Mutations in a nanobody modelled against a cyanobacterial GIY-YIG nuclease family protein

A glutamate on one of the target's helices sets a negative charge among the hydrophobic side chains of the site. The target is a GIY-YIG nuclease family protein from Cyanophyceae, possibly a single domain of it, and the binder is a nanobody. All structures and binding outcomes here are computed predictions, and none has been measured.

Target sequence: MKSGIFAVVNIGRLRLYVGEPCRIKERWSPILAQLEGGQCRHAALQMEWNKYEGNRKVTFHTASDLKKETTLIRYKQLLKDLQTT

Starting nanobody sequence: QVQLVETGGGLVQAGGSLRLSCVASGGTSSILYTGWFRQAPGKERDFVAGIDSVYGTTYYQDSVKGRFTISRDNAKNTVYLQMNSLKPEDTAVYYCKASALERRGPYEIVDVWGRGTLVTVSS

Residues are numbered sequentially along each chain, without an antibody numbering scheme. The glutamate is target Glu36. In the starting model, CDR1 and CDR2 lie along the helical stretch leading up to it, while CDR3 pairs with the target strand bearing Val58 and Phe60. Every mutation is in the binder, and each candidate is built on and compared with the baseline, the best design so far.

1. Tyr107Phe alters a CDR3 residue that rests on target Ile24 and Phe60 and pairs with the Phe60 backbone. With this mutation, the complex is predicted to form more readily. Phe107 still lies against Phe60, but its backbone hydrogen bond moves to target Val58, and binder Ile109 gains contact with target Arg56. Removing the hydroxyl may let the loop settle better along the strand. This candidate becomes the baseline.

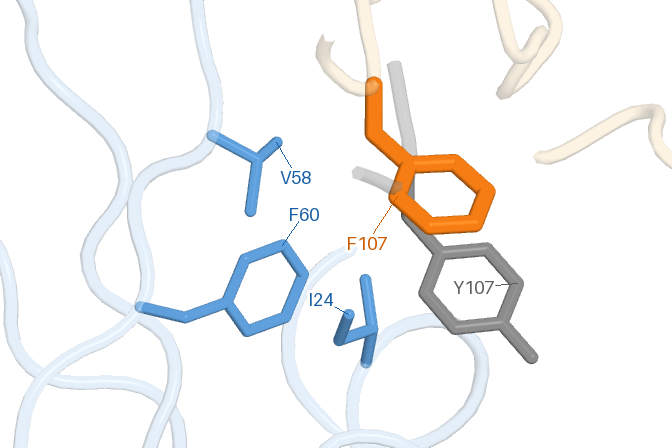
Tyr107Phe, with the old side chain in gray, the new one in orange and target Ile24, Val58 and Phe60 in blue. Here and below, any dashes link polar atoms that lie close in one sampled model; some don't hold up in repeat predictions, and the text doesn't count them.

2. Leu101Ile changes a CDR3 side chain touching target Ile24. Predicted recognition of the target is intact, with no clear gain. Isoleucine makes the same contact, so the two isomers seem interchangeable here. The baseline stays.

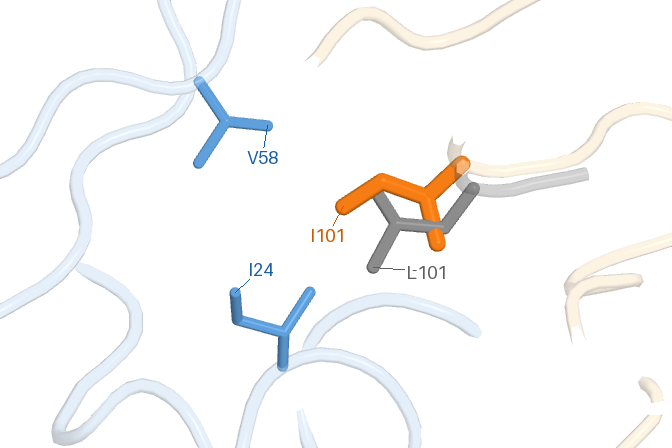
Leu101Ile beside target Ile24 and Val58.

3. Leu32Trp + Val54Trp enlarges two residues facing target Lys25 and Ser29. Binder Leu32 (CDR1) also touches target Leu32, and Val54 (CDR2) touches target Glu26. The pair should make binding much weaker. No reliable binding arrangement emerges, perhaps because two indoles crowd the same stretch of helix, although neither can be blamed individually.

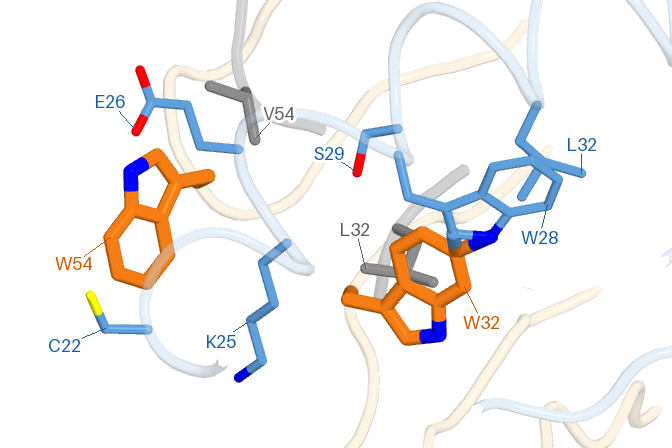
Leu32Trp + Val54Trp with target Cys22, Lys25, Glu26, Trp28, Ser29 and Leu32.

4. Ser29Lys + Tyr33Val affects CDR1, where the backbone of binder Ser29 bonds to target Lys25 and Tyr33 covers target Leu32, Ala33 and Glu36. The combination probably impairs predicted binding. Lys29 keeps the backbone bond, but Val33 no longer reaches Glu36, and binder Leu32 loses its hydrogen bond to target Ser29. The shorter side chain may be responsible, though the lysine could contribute.

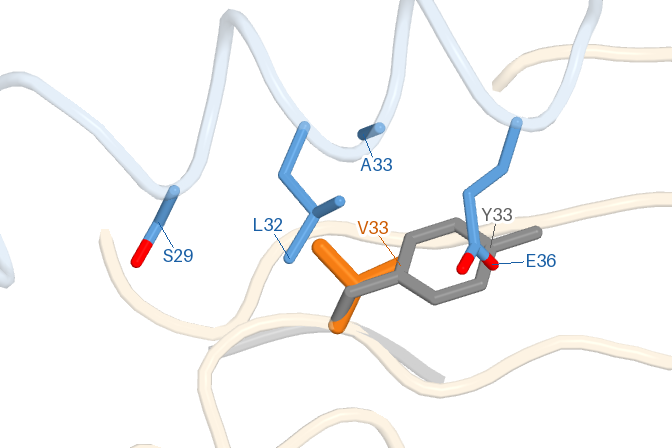
Tyr33Val against target Ser29, Leu32, Ala33 and Glu36.

5. Tyr33Phe + Ser99Val pairs another change to that tyrosine with one in CDR3, where Ser99 only grazes target Leu32 and Glu36. The complex is expected to form more readily. Phe33 preserves all three of the tyrosine's contacts, and Val99 now sits against Leu32 and Glu36. A better-filled, less polar patch is a likely reason, though the two contributions are not separated. Both mutations enter the baseline.

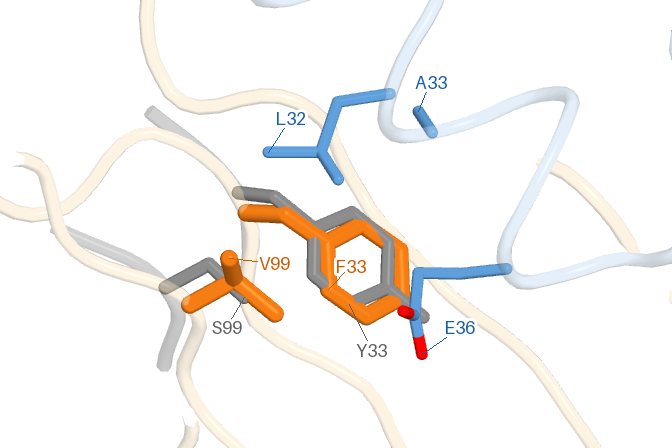
Tyr33Phe + Ser99Val with target Leu32, Ala33 and Glu36.

6. Lys97Glu + Ile109Tyr replaces two CDR3 residues. Lys97 forms a salt bridge with target Glu36, while Ile109 lies among target Val9, Trp28, Arg56 and Val58 and pairs with the Arg56 backbone. Modelled recognition is far poorer. The nanobody docks differently, with Glu97 at target Pro21 and Tyr109 on Ile24, Trp28 and Val58. Repulsion from Glu36 and excess bulk at 109 could each disfavor the original arrangement.

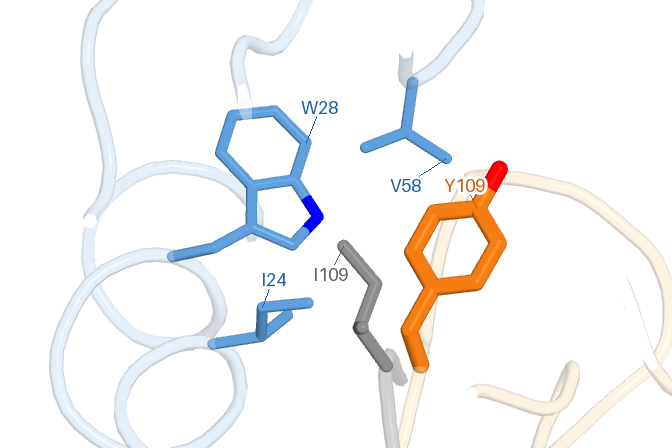
Ile109Tyr with target Ile24, Trp28 and Val58, the old binder overlaid on the new pose.

7. Val99Tyr + Phe107Arg changes the valine on target Leu32 and Glu36 and the ring on target Val58 and Phe60. Together they are predicted to make binding much weaker. Tyr99 reaches target Trp49 and hydrogen-bonds to Glu36 and Arg56, but binder Lys97 packs less closely on Glu36. Arg107 keeps the backbone pairing and loses side-chain contact with Val58. The new bonds apparently cannot offset crowding near Glu36, a charge on a hydrophobic surface, or both.

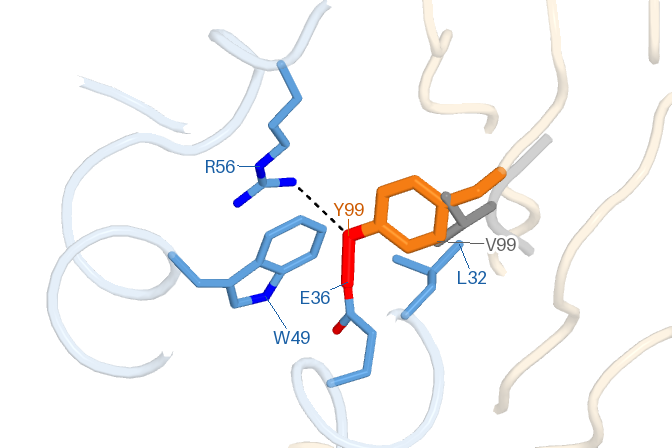
Val99Tyr among target Leu32, Glu36, Trp49 and Arg56.

8. Phe33Asp + Phe107Met removes two rings, one over target Leu32, Ala33 and Glu36, the other over Val58 and Phe60. This probably impairs binding severely, according to the prediction. Met107 keeps the contacts of the ring it replaces, whereas Asp33 puts a negative charge near Glu36. That repulsion is the likelier cause, though the methionine is not tested alone.

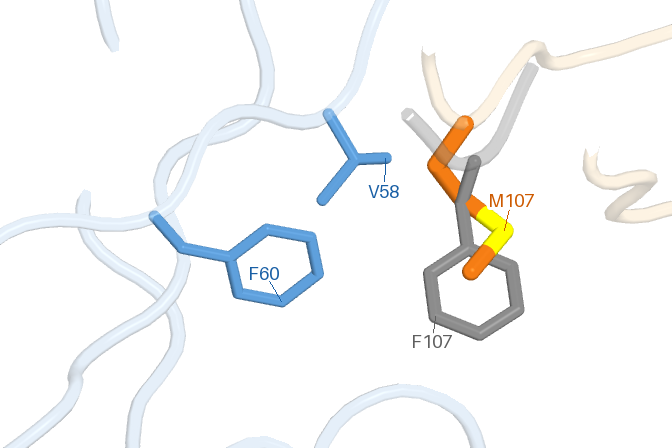
Phe107Met against target Val58 and Phe60.

9. Lys97Tyr exchanges the salt-bridge partner of target Glu36 for a neutral ring. The complex is predicted to form far less readily. The binder shifts to another pose, in which Tyr97 touches target Pro21 and bonds to its backbone. Since this is the only change, the lysine, probably through its charge, appears to hold the nanobody in position.

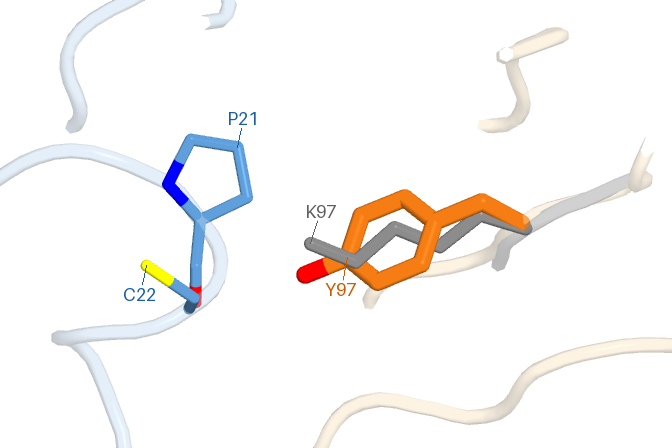
Lys97Tyr near target Pro21 and Cys22, the old binder overlaid on the new pose.

10. Leu101Ile + Asp111Ser alters CDR3, where Leu101 now only brushes target Ile24 and Val58, and Asp111 forms a salt bridge with target Arg56 while lying close to Glu36. Predicted recognition is better. Ile101 rests on Val58, and Ser111 makes only glancing contact with target Glu53 and Arg56. Because Leu101Ile was neutral on an earlier baseline, the likelier explanation is that removing a negative charge near Glu36 outweighs the lost salt bridge. Both mutations are carried forward.

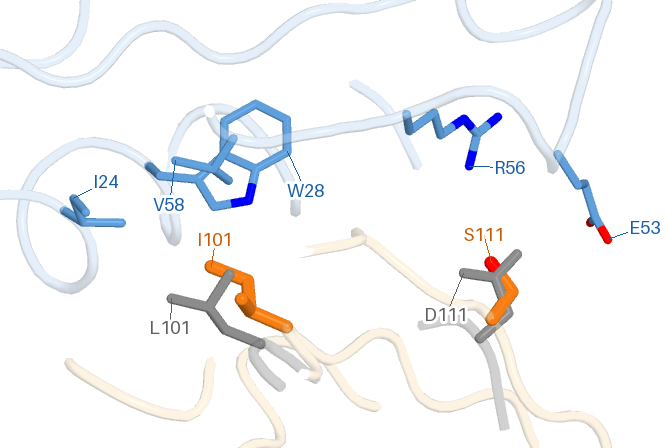
Leu101Ile + Asp111Ser with target Ile24, Trp28, Glu53, Arg56 and Val58.

11. Asp52Asn + Ile101Leu changes a CDR2 residue touching target Ser29 and the isoleucine on target Val58. Predicted binding should be little different. Asn52 hydrogen-bonds to the side chain and backbone of target Ser29, but binder Leu32 loses its own bond to that residue, and Leu101 makes only faint contact. Gains and losses may cancel, and the baseline is unchanged.

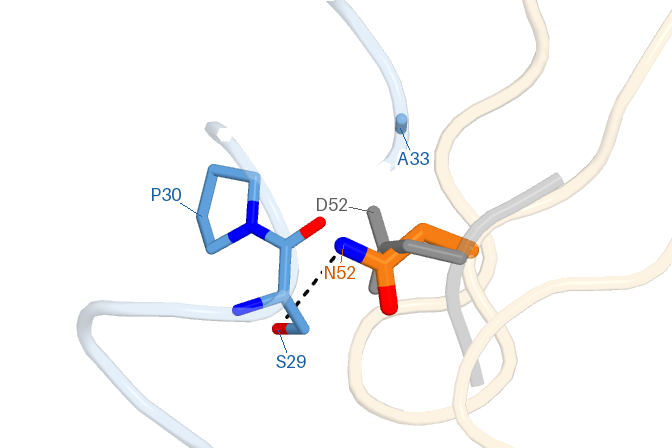
Asp52Asn beside target Ser29, Pro30 and Ala33.

12. Phe33Ile replaces the CDR1 ring spanning target Leu32, Ala33 and Glu36. It probably impairs modelled binding. Like valine in candidate 4, isoleucine keeps the first two contacts and falls short of Glu36, and binder Leu32 again loses its bond to target Ser29. The position seems to need the reach of a ring as well as hydrophobicity.

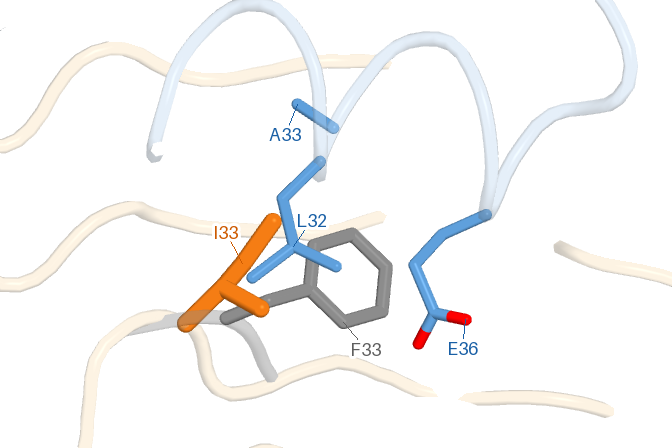
Phe33Ile facing target Leu32, Ala33 and Glu36.

13. Ile101Lys + Phe107Tyr acts on the CDR3 side chains lying on target Val58 and Phe60, respectively. The complex is expected to form far less readily. Lys101 finds no stable partner, Tyr107 keeps its predecessor's contacts, and binder Ile109 loses touch with target Val9. Both changes add polarity at a hydrophobic surface, and candidate 1 suggests that the tyrosine bears part of the cost.

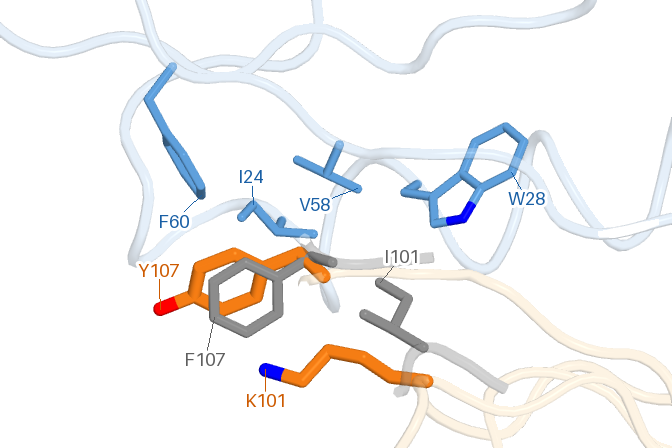
Ile101Lys + Phe107Tyr with target Ile24, Trp28, Val58 and Phe60.

14. Val99Leu lengthens the CDR3 side chain against target Leu32 and Glu36. Predicted recognition is poorer. Leu99 additionally reaches target Trp49, but binder Phe33 loses contact with target Leu32, and binder Ile109 with target Val9. Despite some new contacts elsewhere, the larger residue seems to displace its neighbors, as tyrosine may have done in candidate 7.

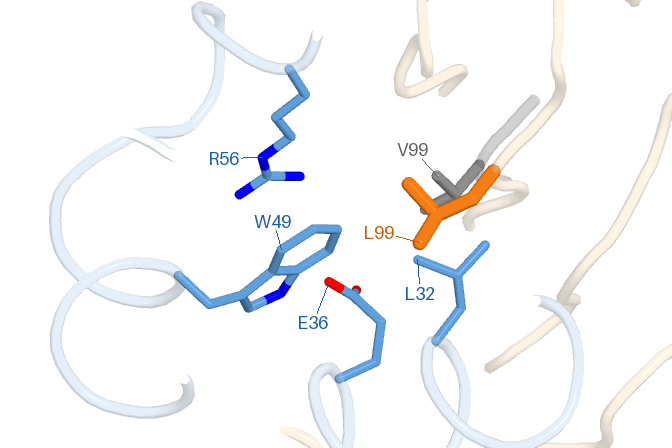
Val99Leu among target Leu32, Glu36, Trp49 and Arg56.

15. Val54Trp + Ile101Tyr puts rings in place of the CDR2 valine on target Lys25 and Ser29 and the CDR3 isoleucine on target Val58. The pair should leave predicted binding about the same. Trp54 trades Ser29 for target Glu26, and Tyr101 touches both Ile24 and Val58. Both positions appear to have spare room, which points to Leu32Trp, alone or in combination, as the difficulty in candidate 3. Neither mutation is kept.

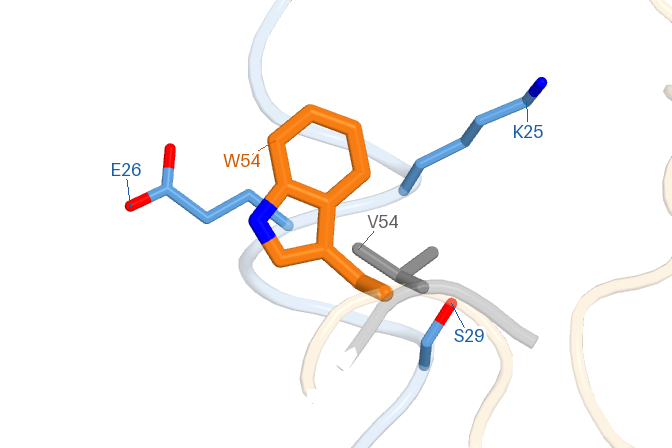
Val54Trp beside target Lys25, Glu26 and Ser29.

16. Val54Ile adds one carbon to the same valine on target Lys25 and Ser29. It probably makes no difference to predicted binding. Ile54 also touches target Glu26, while binder Leu32 loses contact with target Leu32. Extra bulk here seems to buy little, and the baseline stands.

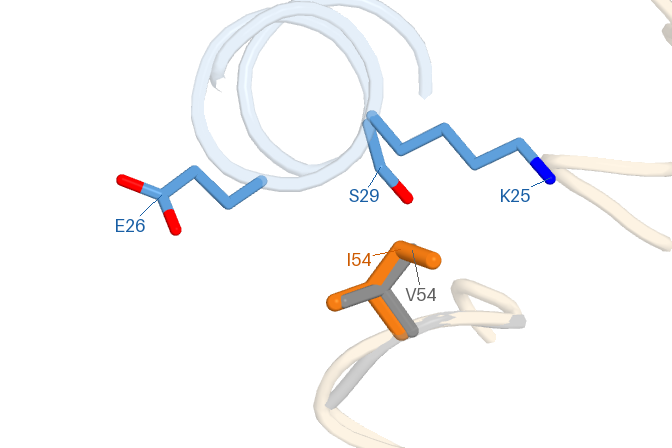
Val54Ile with target Lys25, Glu26 and Ser29.

17. Tyr59Arg + Lys97Tyr replaces the CDR2 ring on target Ala33 and Gln34 and the lysine that now bridges target Glu36 and Glu53. The complex is predicted to form far less readily. In a changed pose, Arg59 meets target Ile5 and the Phe60 backbone, and Tyr97 again lies at Pro21. Lys97Tyr alone had a similar effect in candidate 9, so little can be inferred about the arginine.

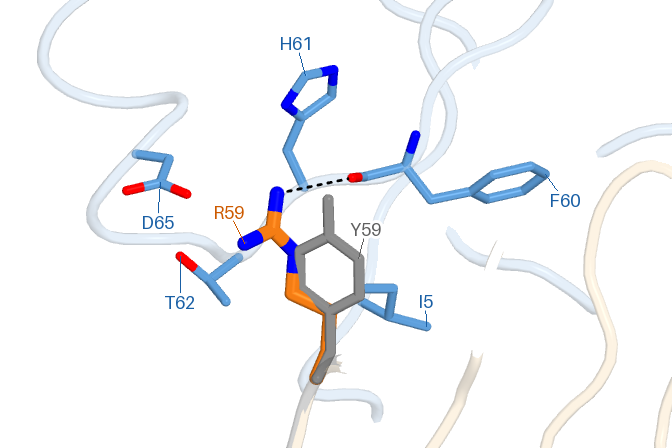
Tyr59Arg with target Ile5, Phe60, His61, Thr62 and Asp65, the old binder overlaid on the new pose.

18. Leu32Arg changes the CDR1 residue that touches target Lys25, Trp28 and Leu32 and bonds through its backbone to target Ser29. Modelled recognition is essentially intact. Arg32 keeps Lys25 and Trp28, presumably through its aliphatic stem, but loses the other two contacts. The contacts do not explain why this costs so little, and the mutation is not kept.

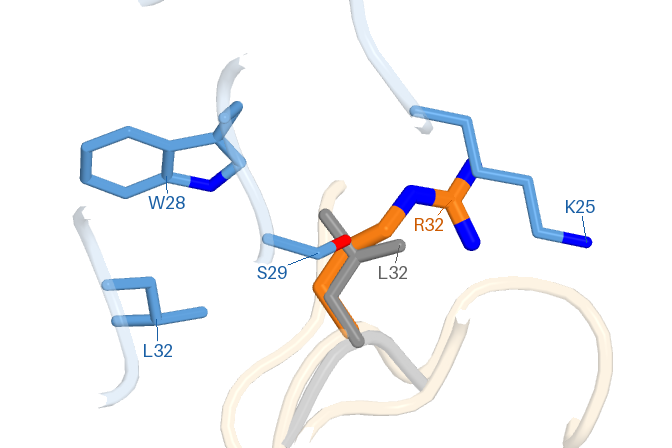
Leu32Arg against target Lys25, Trp28, Ser29 and Leu32.

The best design overall is candidate 10, which carries Tyr33Phe + Ser99Val + Leu101Ile + Tyr107Phe + Asp111Ser. Its interface is modelled with confidence, and it is predicted to bind far better than the starting nanobody.

Final nanobody sequence: QVQLVETGGGLVQAGGSLRLSCVASGGTSSILFTGWFRQAPGKERDFVAGIDSVYGTTYYQDSVKGRFTISRDNAKNTVYLQMNSLKPEDTAVYYCKAVAIERRGPFEIVSVWGRGTLVTVSS

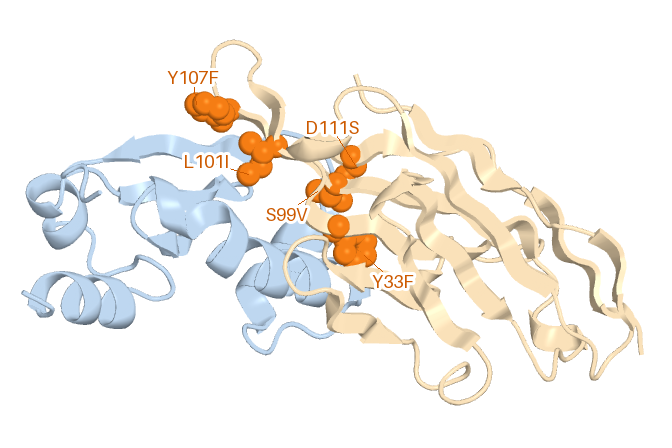
The final complex, with the target in pale blue, the binder in pale orange and the side chains that differ from the start as orange spheres.

The predictions favor a binder organized around target Glu36, with lysine at 97 bridging that residue and Glu53. Beside it, they favor an aromatic ring at binder position 33 and a compact valine at 99, both covering target Leu32 and Glu36. Along the target strand, they favor Phe107 on Phe60 and Ile109 among Val9, Trp28, Arg56 and Val58, each also pairing with the strand's backbone. Binder position 101 accepts several uncharged side chains, and 54 tolerates more bulk without clear benefit. The changes to avoid are loss of Lys97, acidic residues near Glu36, a short aliphatic residue at 33 and anything larger than valine at 99. On the weaker evidence of paired mutations, the predictions also disfavor positive charge at 101 or 107 and large rings at binder positions 32 and 109.